# Side-chain replacements in a minibinder against CutA

Target, the divalent-cation tolerance protein CutA: MTNRDFIVVTTTHDDEAKARELAAAVVRERLAACAQVYAVRSVYWWDGEVQDASEWRIDLKTRAAVGDRLAARIGELHSYDTPEIIGVPVVTGSSAYLDWVRAETTG

Starting binder, 86 residues: SPRRAVERAAEEARRDLRRGARRLQELAETPPDRNMKAFARALIEALRELGLDDEADRLEEEYEAFPSDSKRLRRVIREILAELAR

Computed backbone of the complex, before any changes:
């Protein structure tokens, strides 16, 4: 099974409950097999100063063929004007796990 | 910080409300989504310090109901500041 068939899509939210709701929605819709939600610190420039903010990152495991649909759905569900939505290809994974990801992403 | 940025822009409003409101309008279009919660809280405080309690109450009601909806908060802030800038 080639790892080019799978992708991790990531997004963030400044509210844990909203991050969990979004994760649950896309898993329920079979757009992702699994979501992990965890706290991060976001560091970036704004107003001439480096900022430091709390966010929750969501990592979504899915098939590459589903990636664009998942990204679009995240945009629809998100309460940000410009959410971070990035896909990263899976370069390696255990065949049992990747078979599971394929089986759960029929949506 | 969102507080410092809002306080700097609001200082002009103490001397000239319309001009300060326009400065706040320009600033309010700039925060990334993840700054909007803190920006809105700072703006509520600034509006109260300026004696604009009706405007502060309006923003606070939206903030308490939808604190993590940055699209909605930005829209409400935009509306309030446009009214003040007239």
């Amino acid at each position: 099974m080639t790892n080019r068939d799978f992708i991790v899509v990531t997004t963030t939210h400044d509210d844990e409950a909203k991050a969990r709701e979004l994760a649950a929605a896309v898993v329920r819709e079979r757009l992702a097999a699994c979501a992990q939600v965890y706290a991060v610190r976001s560091v970036y420039w704004w107003d001439g100063e480096v900022q430091d903010a709390s966010e929750w990152r969501i990592d979504l495991k899915t098939r590459a063929a589903v990636g664009d649909r998942l990204a679009a759905r995240i945009g629809e569900l998100h309460s940000y004007d410009t959410p971070e939505i990035i896909g990263v290809p899976v370069v390696t994974g255990s065949s049992a796990y990747l078979d599971w990801v394929r089986a759960e992403t029929t949506g | 910080s969102p507080r410092r940025a809002v306080e700097r822009a609001a200082e002009e409003a103490r001397r000239d409300l319309r001009r300060g409101a326009r400065r706040l309008q320009e600033l309010a279009e700039t925060p990334p989504d993840r700054n909007m919660k803190a920006f809105a809280r700072a703006l509520i405080e600034a509006l109260r310090e300026l004696g604009l309690d009706d405007e502060a109450d309006r923003l606070e009601e939206e903030y308490e109901a939808f604190p993590s909806d940055s699209k909605r908060l930005r829209r409400v802030i935009r509306e309030i500041l446009a009214e003040l800038a007239r």

The starting binder spans two neighbouring patches of the target. One is a strand surface where aromatic Tyr44 and Trp46 lie among acidic Asp47, Glu49 and Glu55. The other is a loop running from His78 to Thr82, with Asp15 nearby.

All structures and binding outcomes here are computed, not measured. Each mutant is compared with the reference, meaning the best design up to that point.

## D69N

Q: Binder Asp69, in a loop, rests against target Ser79. What happens when it becomes asparagine?

A: Predicted binding is essentially unchanged, and the starting design remains the reference. Asn69 keeps the same contact, which suggests that the negative charge matters little here.

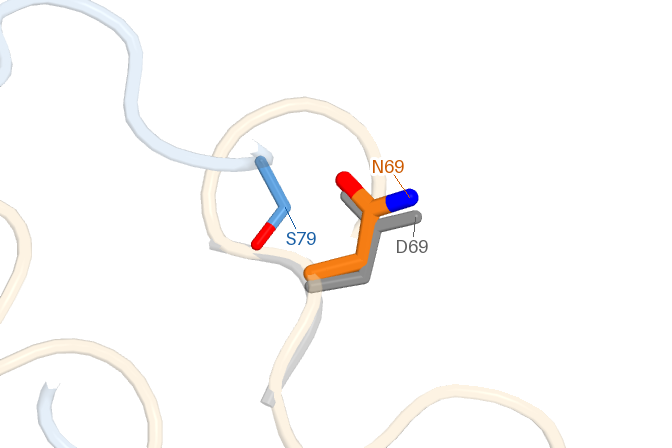
D69N beside target Ser79, with the old side chain gray, the new one orange and target residues blue. Here and below, any dashes link polar atoms that lie close in one sampled model; a bond that most other predictions lack is treated as absent in the text.

## R4W

Q: Binder Arg4, in helix 1, forms a salt bridge with target Glu49. How does tryptophan fare there?

A: Predicted binding stays about level, so the replacement is not kept. Trp4 makes no lasting contact with the target, implying that the salt bridge is dispensable.

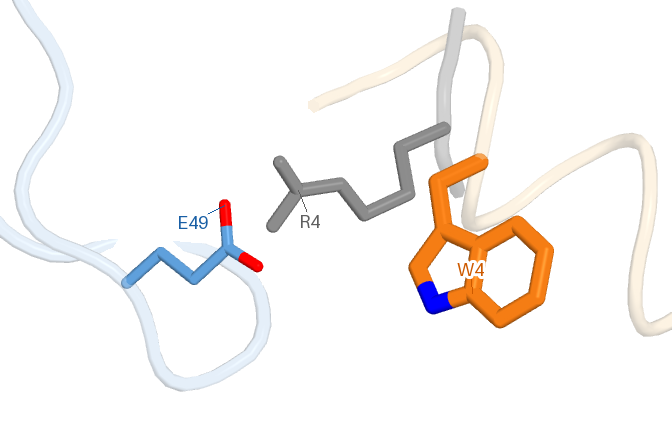
R4W with target Glu49.

## N35M

Q: Binder Asn35, in helix 3, touches target Tyr44 and hydrogen-bonds to it. What does methionine do?

A: It brings a predicted gain, and this mutant becomes the reference. Met35 lies against target Tyr44, Trp46 and Gln51, while the backbone hydrogen bond from binder Ser1 moves from target Glu49 to Gln51. A flexible, nonpolar side chain probably covers the aromatic rings better than a short amide does.

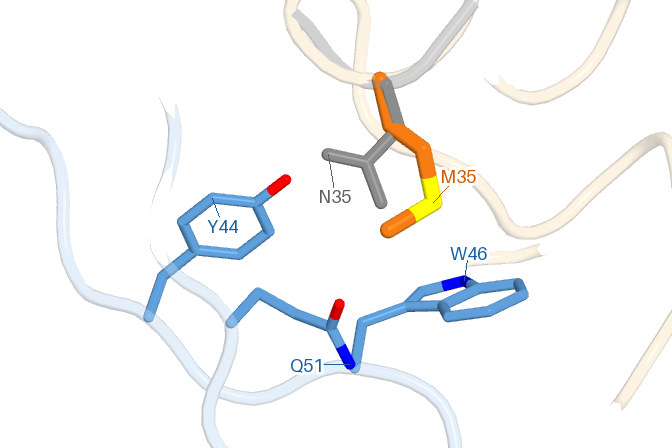
N35M among target Tyr44, Trp46 and Gln51.

## R34Q, M35L and R74I

Q: Binder Arg34 touches target Tyr44 and pairs with Glu55; binder Met35 covers the aromatic patch; and binder Arg74, in helix 5, pairs with target Asp81. What follows from glutamine, leucine and isoleucine, respectively?

A: The predicted loss is large, and the reference stands. The mutant cannot be placed reliably on the target. Removing salt bridges to an acidic surface is a plausible cause, but the replacements cannot be judged separately.

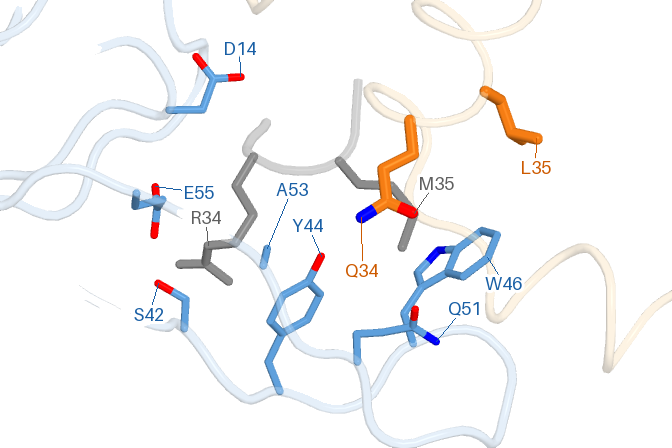
R34Q and M35L laid onto the earlier pose, near target Tyr44, Trp46, Gln51 and Glu55.

## P31A and D33S

Q: Binder Pro31, in a loop, touches target Trp46. Binder Asp33, in helix 3, meets target Tyr80 and hydrogen-bonds to the backbone of Asp81 and Thr82, close to Asp81's like charge. What if they become alanine and serine?

A: Predicted binding is improved, and both replacements enter the reference. Ala31 still touches target Trp46, while Ser33 meets target Tyr80 and hydrogen-bonds to Asp81 and the Thr82 backbone. Binder Arg34 gains a salt bridge to target Glu84, though some hydrogen bonds to target Ser79 disappear. A less constrained loop may help, but neither replacement is tested alone.

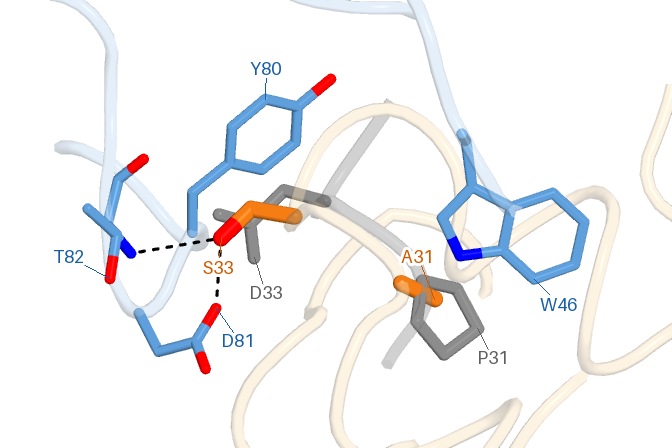
P31A and D33S with target Trp46, Tyr80, Asp81 and Thr82.

## K37R

Q: Binder Lys37, in helix 3, only grazes target Asp14 and Asp15. What is the effect of arginine?

A: There is no appreciable predicted change, and the reference keeps lysine. Arg37 forms salt bridges with both aspartates. Such pairs may only just repay the cost of shedding water from their charges.

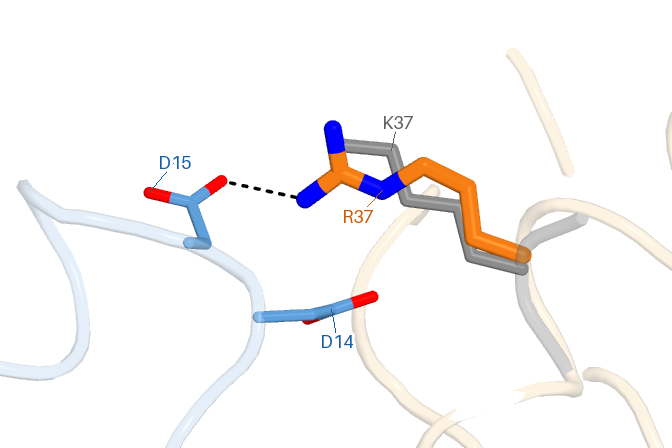
K37R with target Asp14 and Asp15.

## A31E

Q: Binder Ala31 sits against target Trp46. How does glutamate compare?

A: Predicted binding is sharply reduced, so alanine stays. No dependable bound arrangement emerges. A longer, negative side chain probably suits neither the target's tryptophan ring nor the adjacent Asp47.

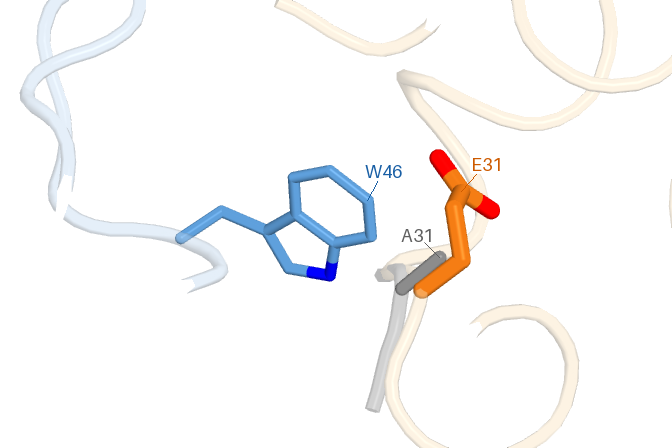
A31E beside target Trp46.

## K71R

Q: Binder Lys71, in helix 5, leans on target Asp81. What does a change to arginine bring?

A: Predicted binding is much the same, and the reference is retained. Arg71 touches the same aspartate, so either long, positive side chain seems to serve.

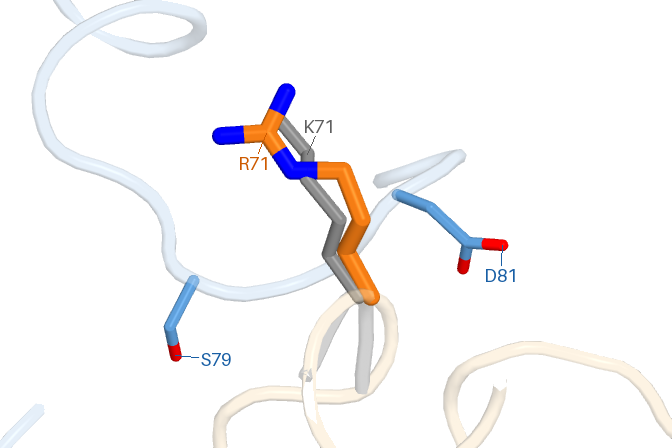
K71R with target Ser79 and Asp81.

## S33V, R34Y and F39K

Q: In binder helix 3, Ser33 hydrogen-bonds to target Asp81 and Thr82, Arg34 pairs with target Glu55 and Glu84, and Phe39 touches target Trp46. What happens with valine, tyrosine and lysine in their places?

A: A large predicted loss leaves the reference as it is. The binder's position becomes uncertain. The mutant removes a hydroxyl at 33, a charge at 34 and an aromatic ring at 39, and any of these could contribute.

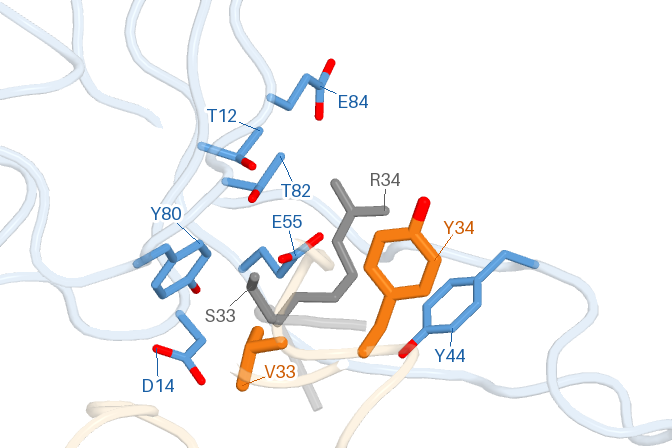
R34Y and S33V near target Tyr44, Glu55, Tyr80, Thr82 and Glu84.

## T30S and S33D

Q: Binder Thr30, in helix 2, hydrogen-bonds to target Trp46 through backbone and side chain, while binder Ser33 bonds to target Asp81 and Thr82. What comes of serine at 30 and a return to aspartate at 33?

A: Predicted binding is about unchanged, and the pair is not adopted. Ser30 preserves threonine's hydrogen bonds, and Asp33 recovers its original contacts. Unless the effects cancel, both positions accept either small polar residue, and the like charge of target Asp81 costs little.

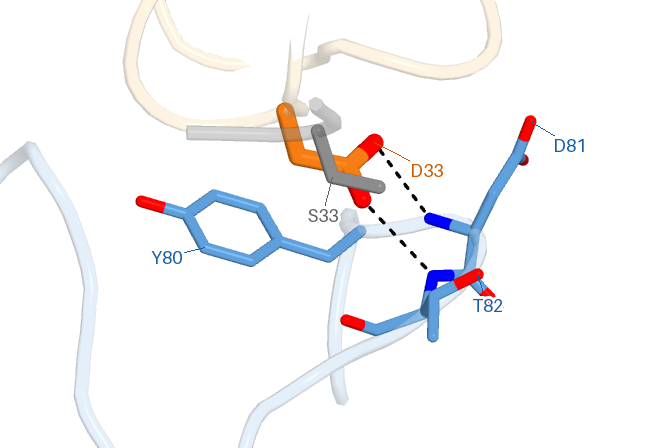
S33D with target Tyr80, Asp81 and Thr82.

## S33D and S68W

Q: Binder Ser68, in a loop, hydrogen-bonds to target Asp14 and, through its backbone, to target Ser79. What if it becomes tryptophan while binder Ser33, bonded to target Asp81 and Thr82, becomes aspartate?

A: The result is a predicted gain, and both replacements are carried forward. Trp68 keeps the backbone bond and spreads over target Asp15, Lys18 and Ser79, while Asp33 again bonds to the target backbone. Since S33D makes little difference alongside T30S, the broad tryptophan ring is the likelier source, although it is not tested alone.

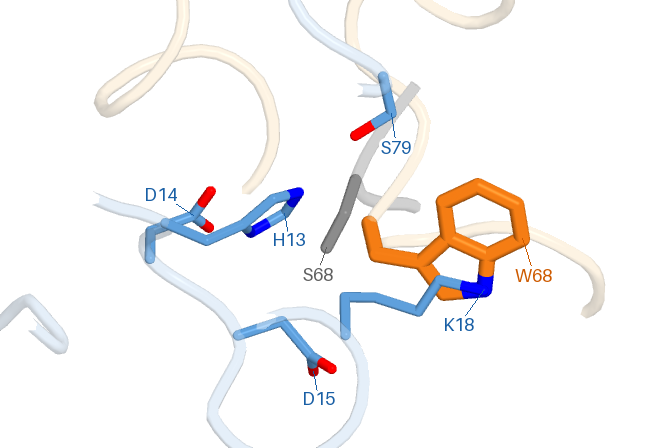
S68W among target His13, Asp14, Asp15, Lys18 and Ser79.

## P2W and A5G

Q: Binder Pro2 and Ala5, in helix 1, both touch target Trp46. How do tryptophan at 2 and glycine at 5 perform?

A: Predicted binding is greatly reduced, and neither is kept. Binder Trp2 reaches target Trp46 and Asp47, but Gly5 loses contact, and the salt bridge from binder Arg23 to target Asp47 disappears. The bulky ring may disturb its neighbours, or glycine may loosen the helix.

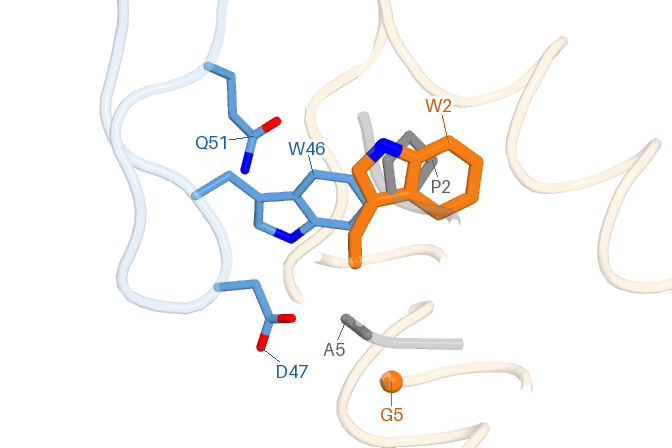
P2W and A5G with target Trp46, Asp47 and Gln51.

## R4T, K37R and R74K

Q: In this reference, binder Arg4 has no persistent target contact, Lys37 brushes target Asp14, and Arg74 pairs with target Asp81. What do threonine, arginine and lysine do together?

A: Predicted binding is improved, making this mutant the reference. Thr4 stays clear of the target, Arg37 pairs with target Asp15, and Lys74 retains the bridge to target Asp81. Binder Arg34 and Ser70 also gain contact with target Tyr80. K37R alone is neutral in an earlier reference, so the contacts do not single out a cause.

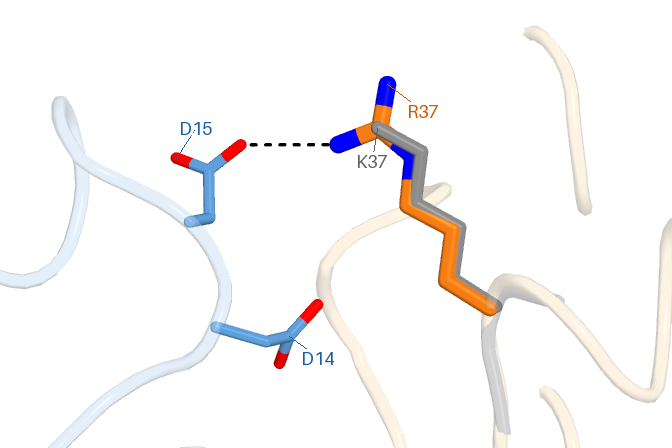
K37R near target Asp14 and Asp15.

## P2K and A31L

Q: Binder Pro2 and Ala31 each rest on target Trp46. What happens when they become lysine and leucine?

A: This mutant shows a large predicted loss and is set aside. Lys2 has no stable target partner, while Leu31 still touches the ring. Lost packing at 2, extra bulk at 31, or both may be responsible.

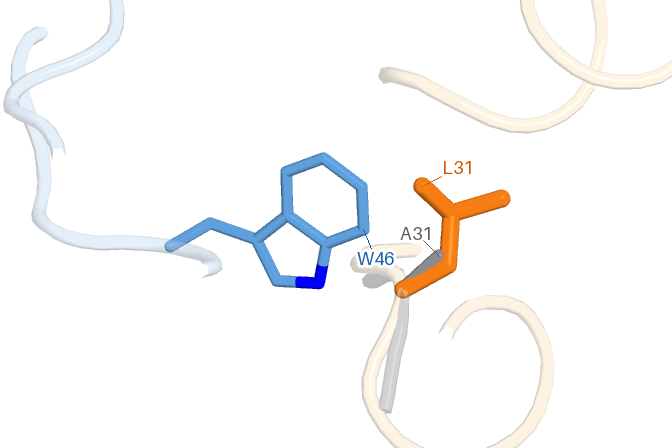
A31L beside target Trp46.

## R34T

Q: Binder Arg34 lies along target Tyr44 and Tyr80 and forms a salt bridge with Glu55. How does threonine compare?

A: Predicted binding is reduced, so arginine stays. Thr34 touches the same residues but offers target Glu55 a hydrogen bond in place of the salt bridge. This single replacement suggests that arginine's charge and reach matter.

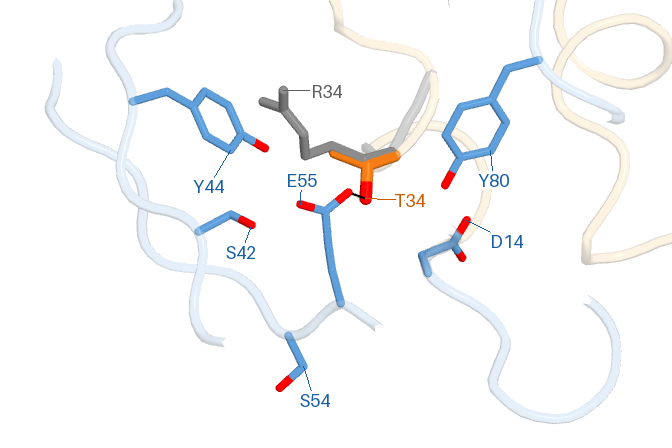
R34T with target residues including Tyr44, Glu55 and Tyr80.

## R8L and R34P

Q: Binder Arg8, in helix 1, makes only glancing contact with target Glu49, while binder Arg34 pairs with target Glu55. What follows from leucine at 8 and proline at 34?

A: The predicted loss is large, and the reference holds. Leu8 has no regular target contact, Pro34 keeps its neighbours but lacks the salt bridge, and binder Met35 leaves target Tyr44. Proline may reshape the start of helix 3 as well as removing the charge, though R8L could contribute.

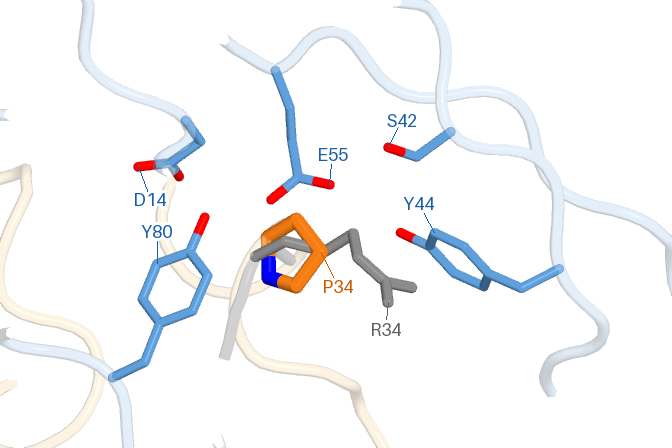
R34P near target Tyr44, Glu55 and Tyr80.

## P32L, D33N and R34S

Q: Binder Pro32, in a loop, touches target Tyr44 and Trp46; binder Asp33 bonds to the backbone of target Asp81 and Thr82; and binder Arg34 pairs with target Glu55. What if they become leucine, asparagine and serine?

A: Predicted binding is strongly reduced, and none is adopted. The modelled complex is too uncertain to show contacts. This short segment reaches both target patches, so changing it throughout may unsettle both at once.

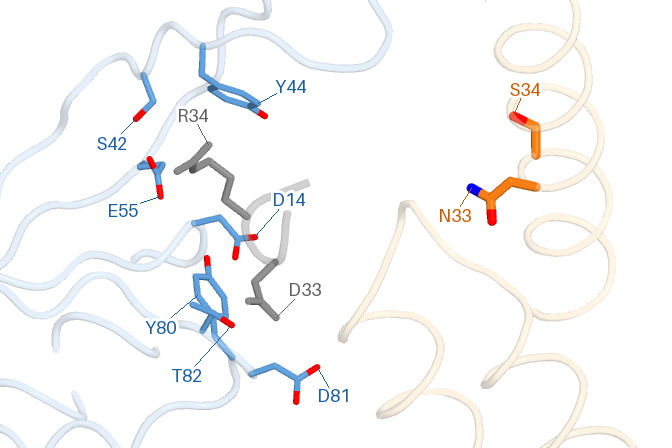
D33N and R34S laid onto the earlier pose, near target Tyr44, Glu55, Tyr80, Asp81 and Thr82.

## D33Y and K74S

Q: Binder Asp33 sits against target Tyr80 and Asp81, and binder Lys74 forms a salt bridge with that same aspartate. What do tyrosine at 33 and serine at 74 do?

A: They give a large predicted loss, and the reference is kept. No trustworthy placement of the binder is found. Tyrosine may crowd the target loop, and serine cannot supply the salt bridge, but their shares are unknown.

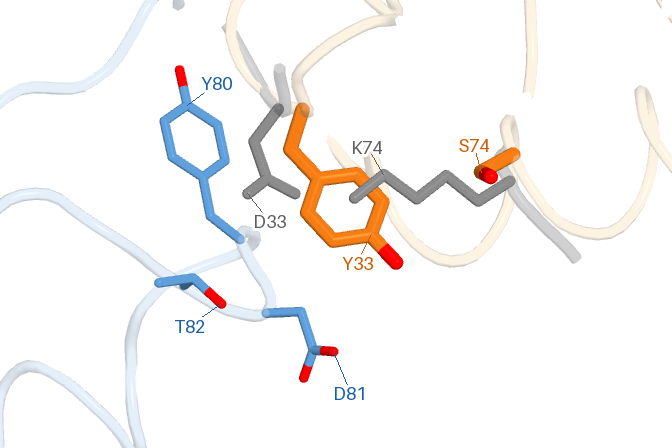
D33Y and K74S with target Tyr80, Asp81 and Thr82.

## The final design and what CutA favors

The best design is the reference established by R4T, K37R and R74K. It also carries P31A, N35M and S68W, with position 33 back at aspartate. Its predicted binding is greatly improved over the start, and its interface is modelled with confidence.

Final binder: SPRTAVERAAEEARRDLRRGARRLQELAETAPDRMMRAFARALIEALRELGLDDEADRLEEEYEAFPWDSKRLKRVIREILAELAR

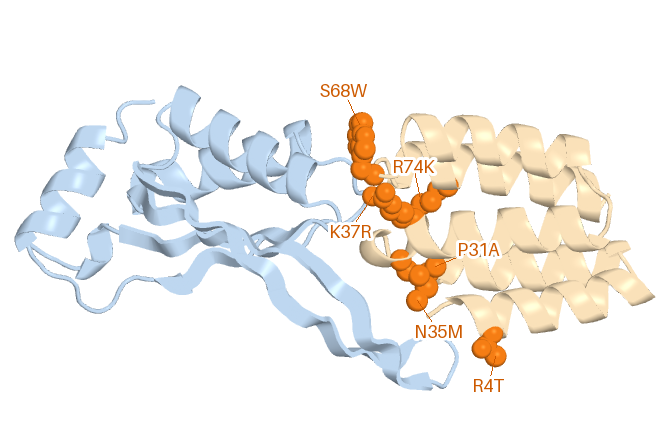
The final complex, with the target pale blue, the binder pale orange and side chains that differ from the start as orange spheres.

The predictions favor a close, largely nonpolar cover over target Tyr44 and Trp46. Methionine at binder position 35 has the clearest support. Around it, the binder uses compact Pro2, Ala5, Ala31 and Pro32, larger Leu27 and Phe39, and a hydroxyl side chain at 30.

For the surrounding acids, the predictions favor binder Arg34 opposite target Glu55, and every reference keeps arginine or lysine at 74 opposite target Asp81. Other salt bridges appear to count for less: losing one at binder position 4, or adding them at 37, changes little alone. Along the target's Ser79 to Thr82 loop, the favored designs have a small hydrogen-bonding residue at 33, a long positive one at 71, and tryptophan at 68, which also reaches target Asp15 and Lys18.

The predictions argue directly against glutamate at 31 and threonine at 34. With less certainty, because the replacements come in groups, they also disfavor other uncharged residues at 34, bulk or charge at 2, glycine at 5, large side chains at 31 or 33, and loss of the positive charge at 74.